The target was a type II toxin-antitoxin system PemK/MazF family toxin from Brevibacillus.

Target sequence: MTYEQGSIVLLPFPFSDLEGMEKRPALVLSNADSQEKTGRFICMMITSAMPVNEYDIVIQNWEAAGLLKPSVAKVNRVFTINQELVIKVLGKLEHSDFYTIFQAFFRLFQERSTKSQE

Starting minibinder sequence: MPVSEELREILETLVDLLPYLFKKELEKNPKKIEKIIKKMDKFIEEFKKILKRFGLEDLIVKLEKRAKEVKEKARQ

In silico complex, binder last:
Amino acid sequence: MTYEQGSIVLLPFPFSDLEGMEKRPALVLSNADSQEKTGRFICMMITSAMPVNEYDIVIQNWEAAGLLKPSVAKVNRVFTINQELVIKVLGKLEHSDFYTIFQAFFRLFQERSTKSQE
Amino acid sequence: MPVSEELREILETLVDLLPYLFKKELEKNPKKIEKIIKKMDKFIEEFKKILKRFGLEDLIVKLEKRAKEVKEKARQ
């Protein structure tokens, strides 16, 4: 089963040294063709914690996206996960939020001399 | 040195996201087509620099193809 780009899915996250699982939302980034060919998708962590830096992007339309509380996309917390681990689809990110997150994610790969400490 | 398979997959995901996001923006703002295309072209130029730095020339070709498709459809 494939998941649409921009979807928010609920994933199990095992705790270190625990057998219990925490369930956390994640934003689907990769397209359906990639998912069909690999059985995996690339996603970005979503958390309810307060943003810490410019790579923590506040989701403005979190309720419309199916999130239960104000949430942040952590654009530097990206990972690959097996499609079979998806618990359910929570909703889909509004375009304006996804675009903002895309811009921040893109900036991770740009060289920036004025913001680097050398 | 070649990039890791994971980094390549991530960068290819960015290449695939471009048509999705700009297609949506063009749908929402059909009267601003040339302004939106200019914004997309700016992303493409920066993205080519990134892809070239990692030696991913095949992804540059894919990026250019996807961008051309978006522009052609928008200008119909």

All structures and outcomes described here come from computed predictions of the interface, not from measured affinities.

The first candidate carried the binder replacements L11M and F47Y, and scored below the starting design, which remained the reference (the best design so far). L11, in the binder's first helix, had packed against target F109, and F47, in the second helix, against target F106. The candidate could not be placed reliably on the target. A flexible methionine or an added hydroxyl may have suited these aromatic neighbors less well, but the two effects could not be separated.

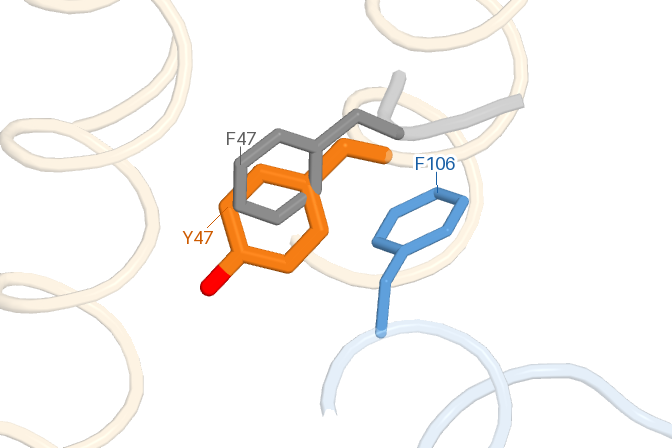
F47Y beside target F106, with the old side chain in gray, the new one in orange and target residues in blue. The close-ups each come from a single predicted structure, whose polar contacts are dashed; only those that persist from model to model count as bonds in the text.

Combining L14M with F47M was computed to be unfavorable. In the first helix, L14 had touched target F102, F105 and F109, while F47 covered target F106. No dependable complex emerged, perhaps because two flexible side chains together defined the hydrophobic face less precisely.

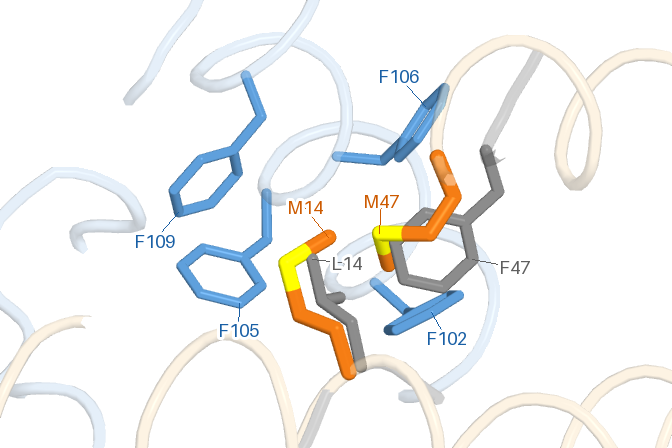
L14M and F47M with target F102, F105, F106 and F109.

A candidate with I10L, L11F and D16R scored far below the reference, and its position on the target was uncertain. I10 had packed against target F105 and F109, L11 against target F109, and D16 had formed a hydrogen bond with target N31. Arginine, long and positively charged, was unlikely to reproduce that bond, although the two hydrophobic replacements could also have contributed.

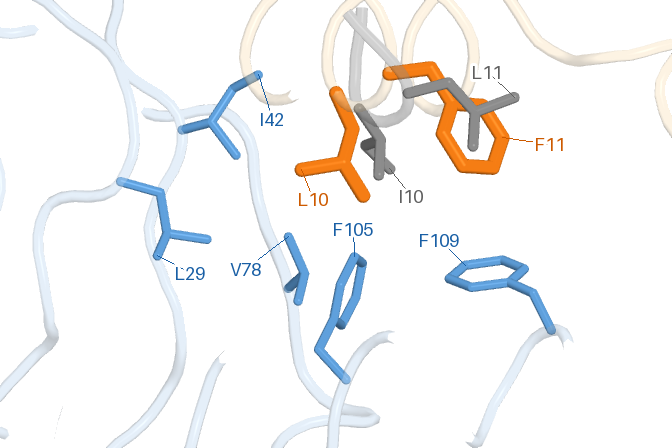
I10L and L11F with target L29, I42, V78, F105 and F109.

The replacements L7I, I10V and I50A were computed to be strongly unfavorable. All three original residues had met target F109, with I10 also reaching target F105, and I50, from the second helix, reaching target F106 and Q110. The model settled on no clear arrangement. Shortening two side chains and reshaping another probably left too little nonpolar surface around the F109 ring.

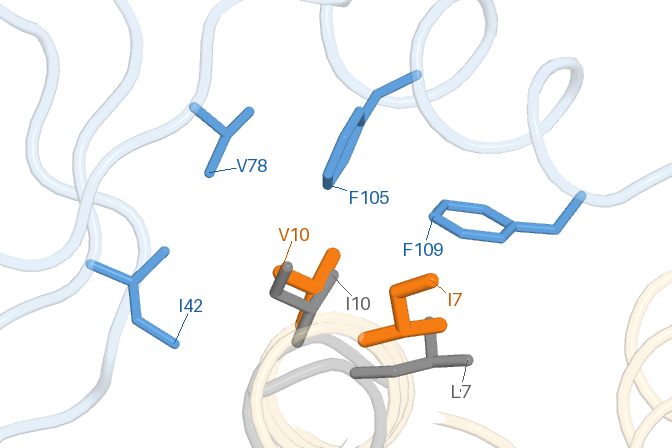
I10V and L7I with target I42, V78, F105 and F109.

With L11F and L21I, the next candidate scored far above the reference and took its place. F11 kept the contact with target F109. Further along the first helix, I21 retained the leucine's contacts with target F98 and F102 and added target Y99. Binder L18 also came against target F102, and binder D16 gained a hydrogen bond to target Q5, while binder Y20 lost its bond to that residue's backbone. Broader coverage of the aromatic patch was a plausible explanation, though neither replacement was tested alone.

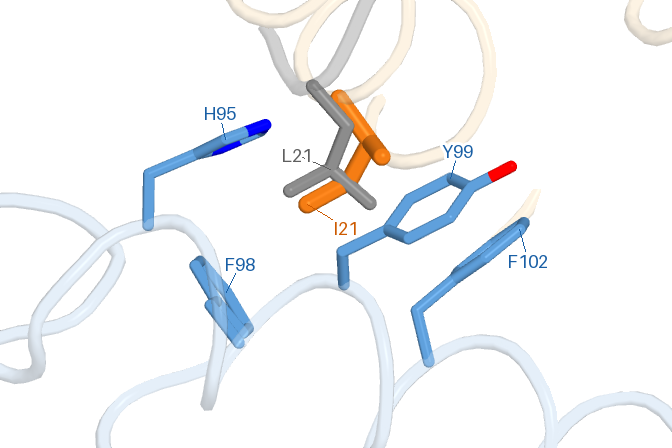
L21I with target H95, F98, Y99 and F102.

Pairing the reversion F11L with K24E was computed to be strongly unfavorable. L11 still touched target F109. K24 had rested on target H95, close to the like charge of target K92, and E24 removed that pairing while forming a hydrogen bond to H95. Binder L14 and L17 gained aromatic contacts, and the hydrogen bond to target Q5 shifted from binder D16 back to Y20. These apparently reasonable contacts did not explain the result.

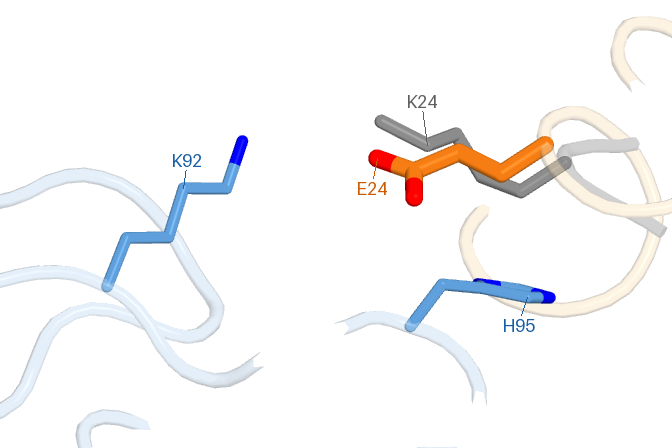
K24E with target K92 and H95.

The candidate bearing L17M, L18F and K35E scored far below the reference. L17 had lain against target L29, F98 and F102, and L18 against F102, whereas K35 in the second helix had no lasting contact with the target. With no trustworthy complex to inspect, crowding around target F102 by the new phenylalanine was only one possible cause.

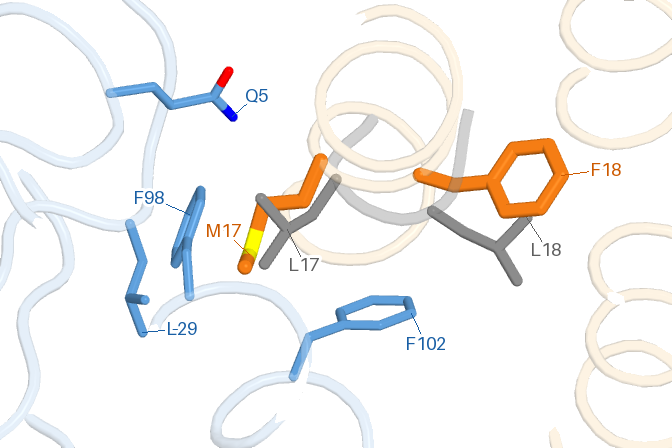
L17M and L18F with target Q5, L29, F98 and F102.

Introducing Y20N, F47M and K71I was also computed to be strongly unfavorable. Y20 and F47 had packed against target F98 and F106, respectively, and K71 in the third helix had made no persistent contact. The binding geometry was left unresolved. A small, polar asparagine probably could not cover target F98 as the tyrosine ring had, although its share of the loss was unknown.

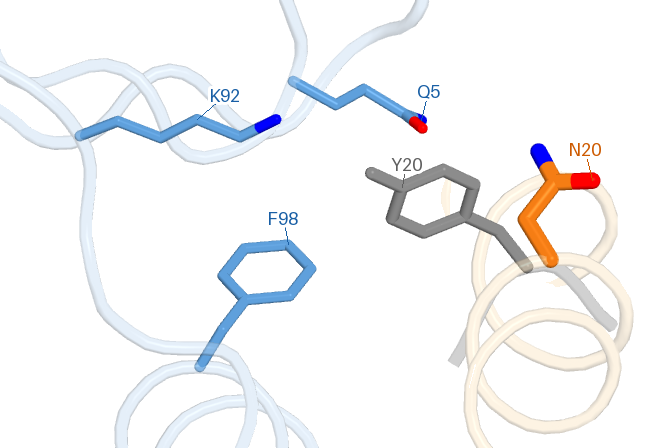
Y20N with target Q5, K92 and F98.

Y20F, K24V and F43A together scored far below the reference and gave no reliable placement. Y20 had touched target F98, K24 target H95, and F43, in the second helix, target F102, Q103 and F106. Reducing F43 to a methyl group would be expected to leave a substantial gap, but the candidate also lacked the tyrosine hydroxyl and the reach of the lysine.

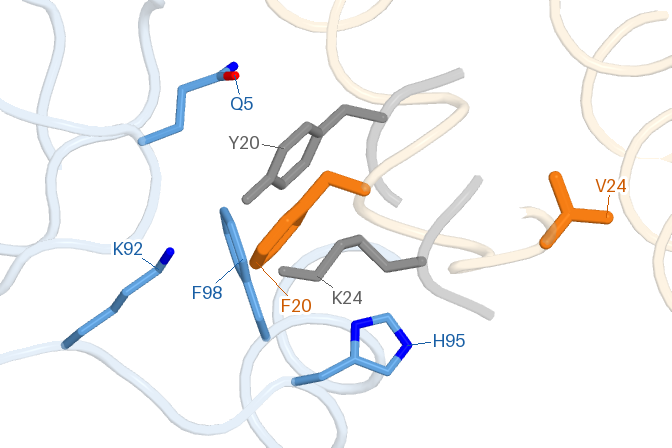
Y20F and K24V, laid onto the earlier design's pose, with target Q5, K92, H95 and F98.

The combination of K28L and F47M was computed to be favorable and became the reference. L28 packed against target H95 as the lysine had, now without a positive charge, and M47 preserved the contact with target F106. Binder L14 gained target F106 and binder L17 gained target F105, while the hydrogen bond from binder D16 to target Q5 disappeared. The first helix may have settled more fully onto the aromatic surface. F47M had also appeared in two lower-scoring candidates, so its effect seemed to depend on the accompanying sequence.

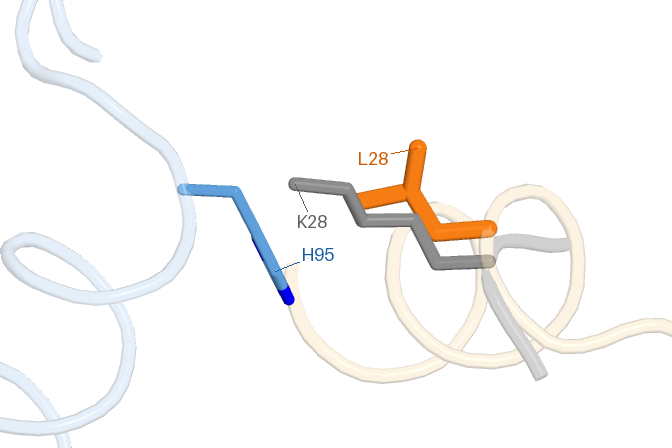
K28L beside target H95.

A candidate containing F11E, L18F and F43L scored below this reference. E11 still touched target F109, but brought a charge next to a nonpolar ring. F18 reached target F106 as well as F102, whereas L43 kept only F106 and gave up target F102 and Q103. The added contact at position 18 apparently failed to offset the smaller side chain at 43, the charge at 11, or both.

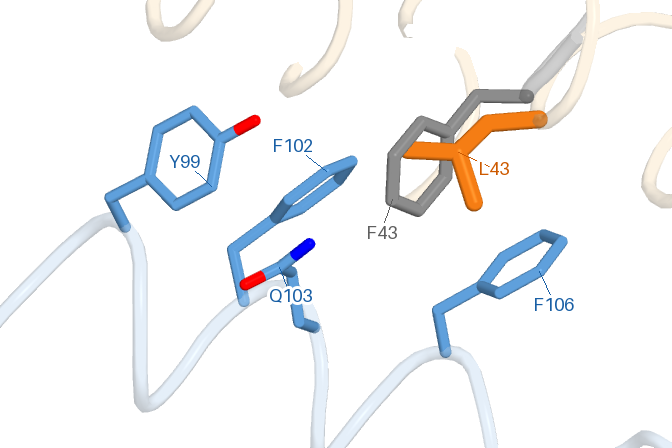
F43L with target Y99, F102, Q103 and F106.

F11M with L17N was computed to be strongly unfavorable, and the binder had no well-defined position. F11 had met target F109, and L17 had sat among target L29, F98, F102 and F105. An amide in such nonpolar surroundings would surrender water without finding good hydrogen-bond partners, making L17N the likelier cause.

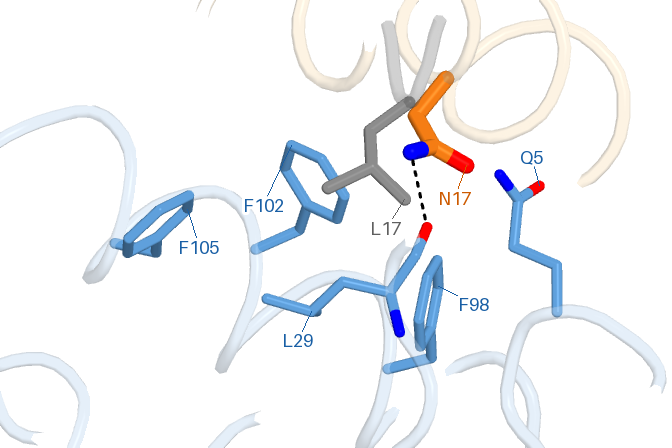
L17N with target Q5, L29, F98, F102 and F105.

The pair E9M and F43W scored below the reference. Early in the first helix, E9 had formed a salt bridge with target R40, which M9 exchanged for packing against target I42. W43 touched the same target residues as the phenylalanine, namely F102, Q103 and F106. The larger ring thus found no new partner, and the lost charge pair may have outweighed the nonpolar contact gained.

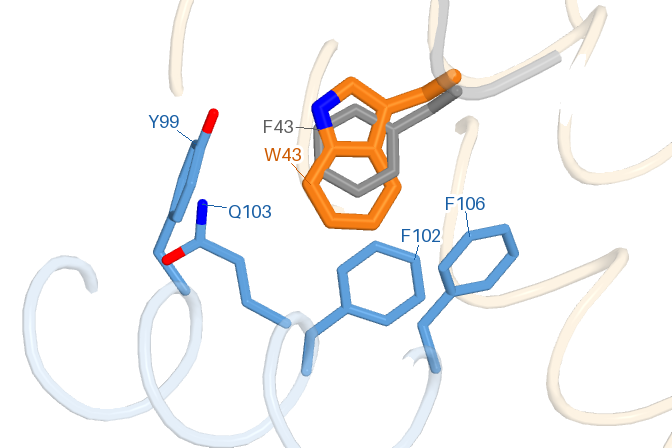
F43W with target Y99, F102, Q103 and F106.

Making L14S and R53K together was computed to be strongly unfavorable, with no credible complex. L14 had packed against target F105, F106 and F109. R53, in the second helix, had donated a hydrogen bond to the backbone of target F109 and formed a salt bridge with target E111. Serine presumably left the aromatic cluster poorly filled, while lysine kept the charge but lacked arginine's broad hydrogen-bonding group.

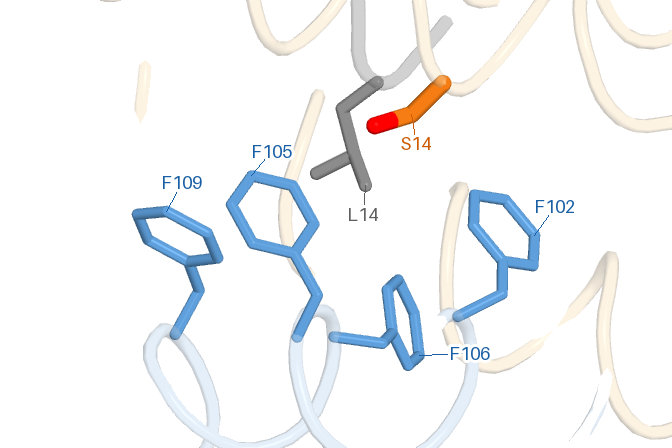
L14S with target F102, F105, F106 and F109.

The candidate with E25R, E46R and I50L scored far below the reference. Late in the first helix, E25 had formed a hydrogen bond with target H95, whereas R25 only packed against target H95 and Y99. R46 kept the contact with target F106, but L50 lost target F106 and Q110, retaining just F109. Binder L17 also lost target F105, and binder R53 lost its bond to the target backbone. Contacts had thinned along both helices, which suggested more than one cause.

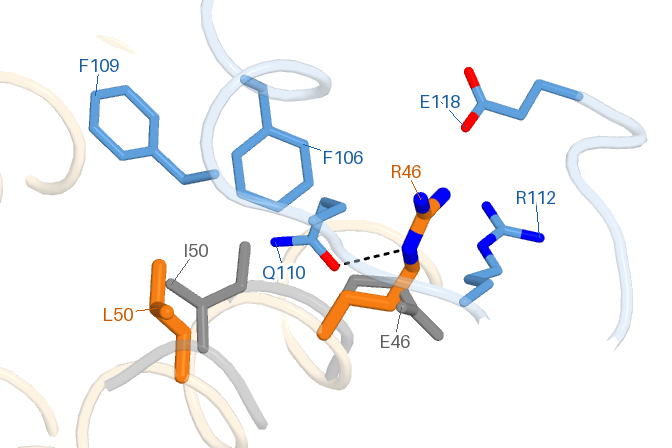
I50L and E46R with target F106, F109, Q110, R112 and E118.

E6L, E25K and R66S were computed to be strongly unfavorable as a set. Position 6 only grazed target T80 before and after, and S66 in the third helix lost the arginine's marginal contact with target N31. K25, like R25, packed against target H95 and Y99 without the glutamate's hydrogen bond. The shared pattern suggested that this site preferred an acceptor to a positive charge, although neither candidate isolated the replacement.

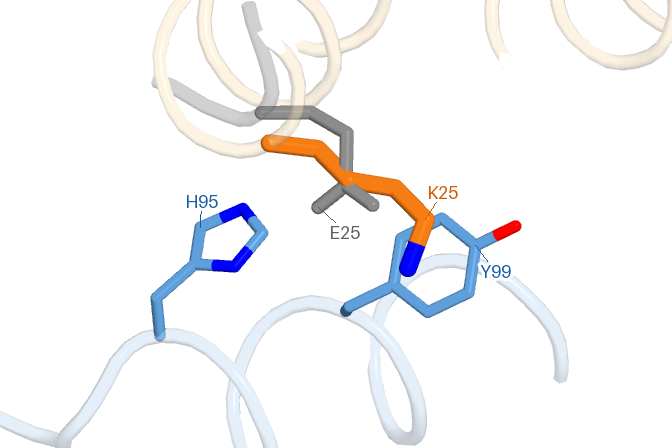
E25K with target H95 and Y99.

With M47A and I50M, the candidate scored about level with the reference, which was retained. A47 still touched target F106, and M50 kept all of the isoleucine's partners, target F106, F109 and Q110. Bulk at position 47 therefore seemed dispensable, at least beside a long nonpolar side chain at 50.

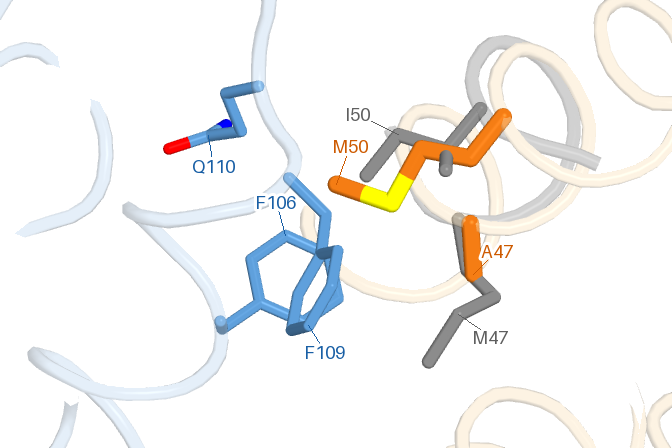
I50M and M47A with target F106, F109 and Q110.

The replacements L17Q, I21Q and M47F scored far below the reference, leaving the complex poorly defined. L17 and I21 had between them covered target L29, F98, Y99, F102 and F105, and M47 had touched target F106. Phenylalanine at 47 had been accommodated in earlier references, so the two polar amides facing the hydrophobic patch were the more probable cause.

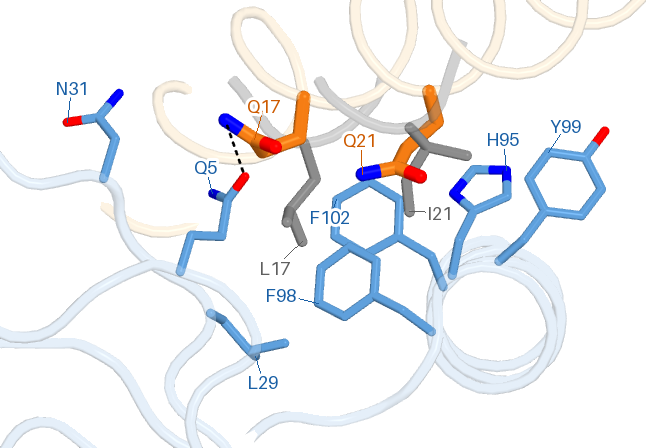
L17Q and I21Q with target Q5, L29, N31, H95, F98, Y99 and F102.

Combining F11L, L17M and R66E was computed to be favorable, and this candidate became the reference. L11 kept target F109, and M17 kept target L29, F98, F102 and F105, preserving the nonpolar character that asparagine and glutamine lacked. E66 made no lasting contact where the arginine had brushed target N31. Binder I10 gained target V78 and F105, and binder T13 moved from target S30 to I42. Closer seating of the early first helix may have accounted for the gain. No single replacement could be credited, and F11L and L17M had each appeared in a much lower-scoring combination.

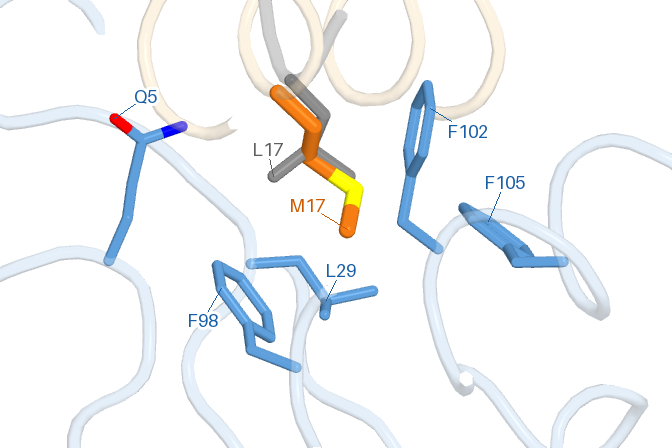
L17M with target Q5, L29, F98, F102 and F105.

This candidate was the best overall and scored far above the starting design, with a confidently predicted interface. It carried L17M, L21I, K28L, F47M and R66E, position 11 having returned to leucine.

Final minibinder sequence: MPVSEELREILETLVDMLPYIFKKELELNPKKIEKIIKKMDKFIEEMKKILKRFGLEDLIVKLEKEAKEVKEKARQ

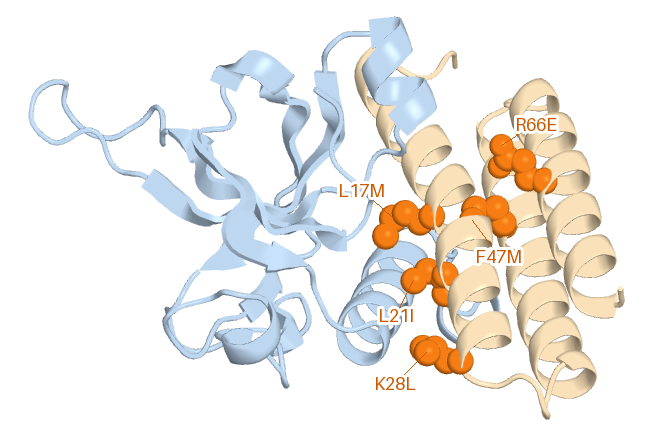
The whole final complex, with the target in pale blue, the binder in pale orange and side chains that differ from the start as orange spheres.

Overall, the predictions favored continuous nonpolar coverage of the target's helical surface formed by F98, Y99, F102, F105, F106 and F109. The binder's first helix supplied it through I10, L14, L18, leucine or methionine at 17, and isoleucine at 21, with leucine or phenylalanine accommodated at 11. On the second helix, the preferred designs kept phenylalanine at 43 and isoleucine at 50, where methionine was also tolerated. Position 47 was more permissive, accepting phenylalanine, methionine or alanine in suitable combinations.

Around this core, the predictions favored designs with matched polar partners: binder E9 for target R40, binder D16 for target N31, binder Y20 for target E4 and Q5, and binder R53 for the backbone of target F109. Target H95 was best served by a hydrogen bond from binder E25, with binder K24 and L28 packed alongside. Since replacements were always tested in groups, the features to avoid remained inferences: polar side chains at binder positions 14, 17 and 21, smaller ones at 10 and 43, phenylalanine at 18, and a positive charge at 25.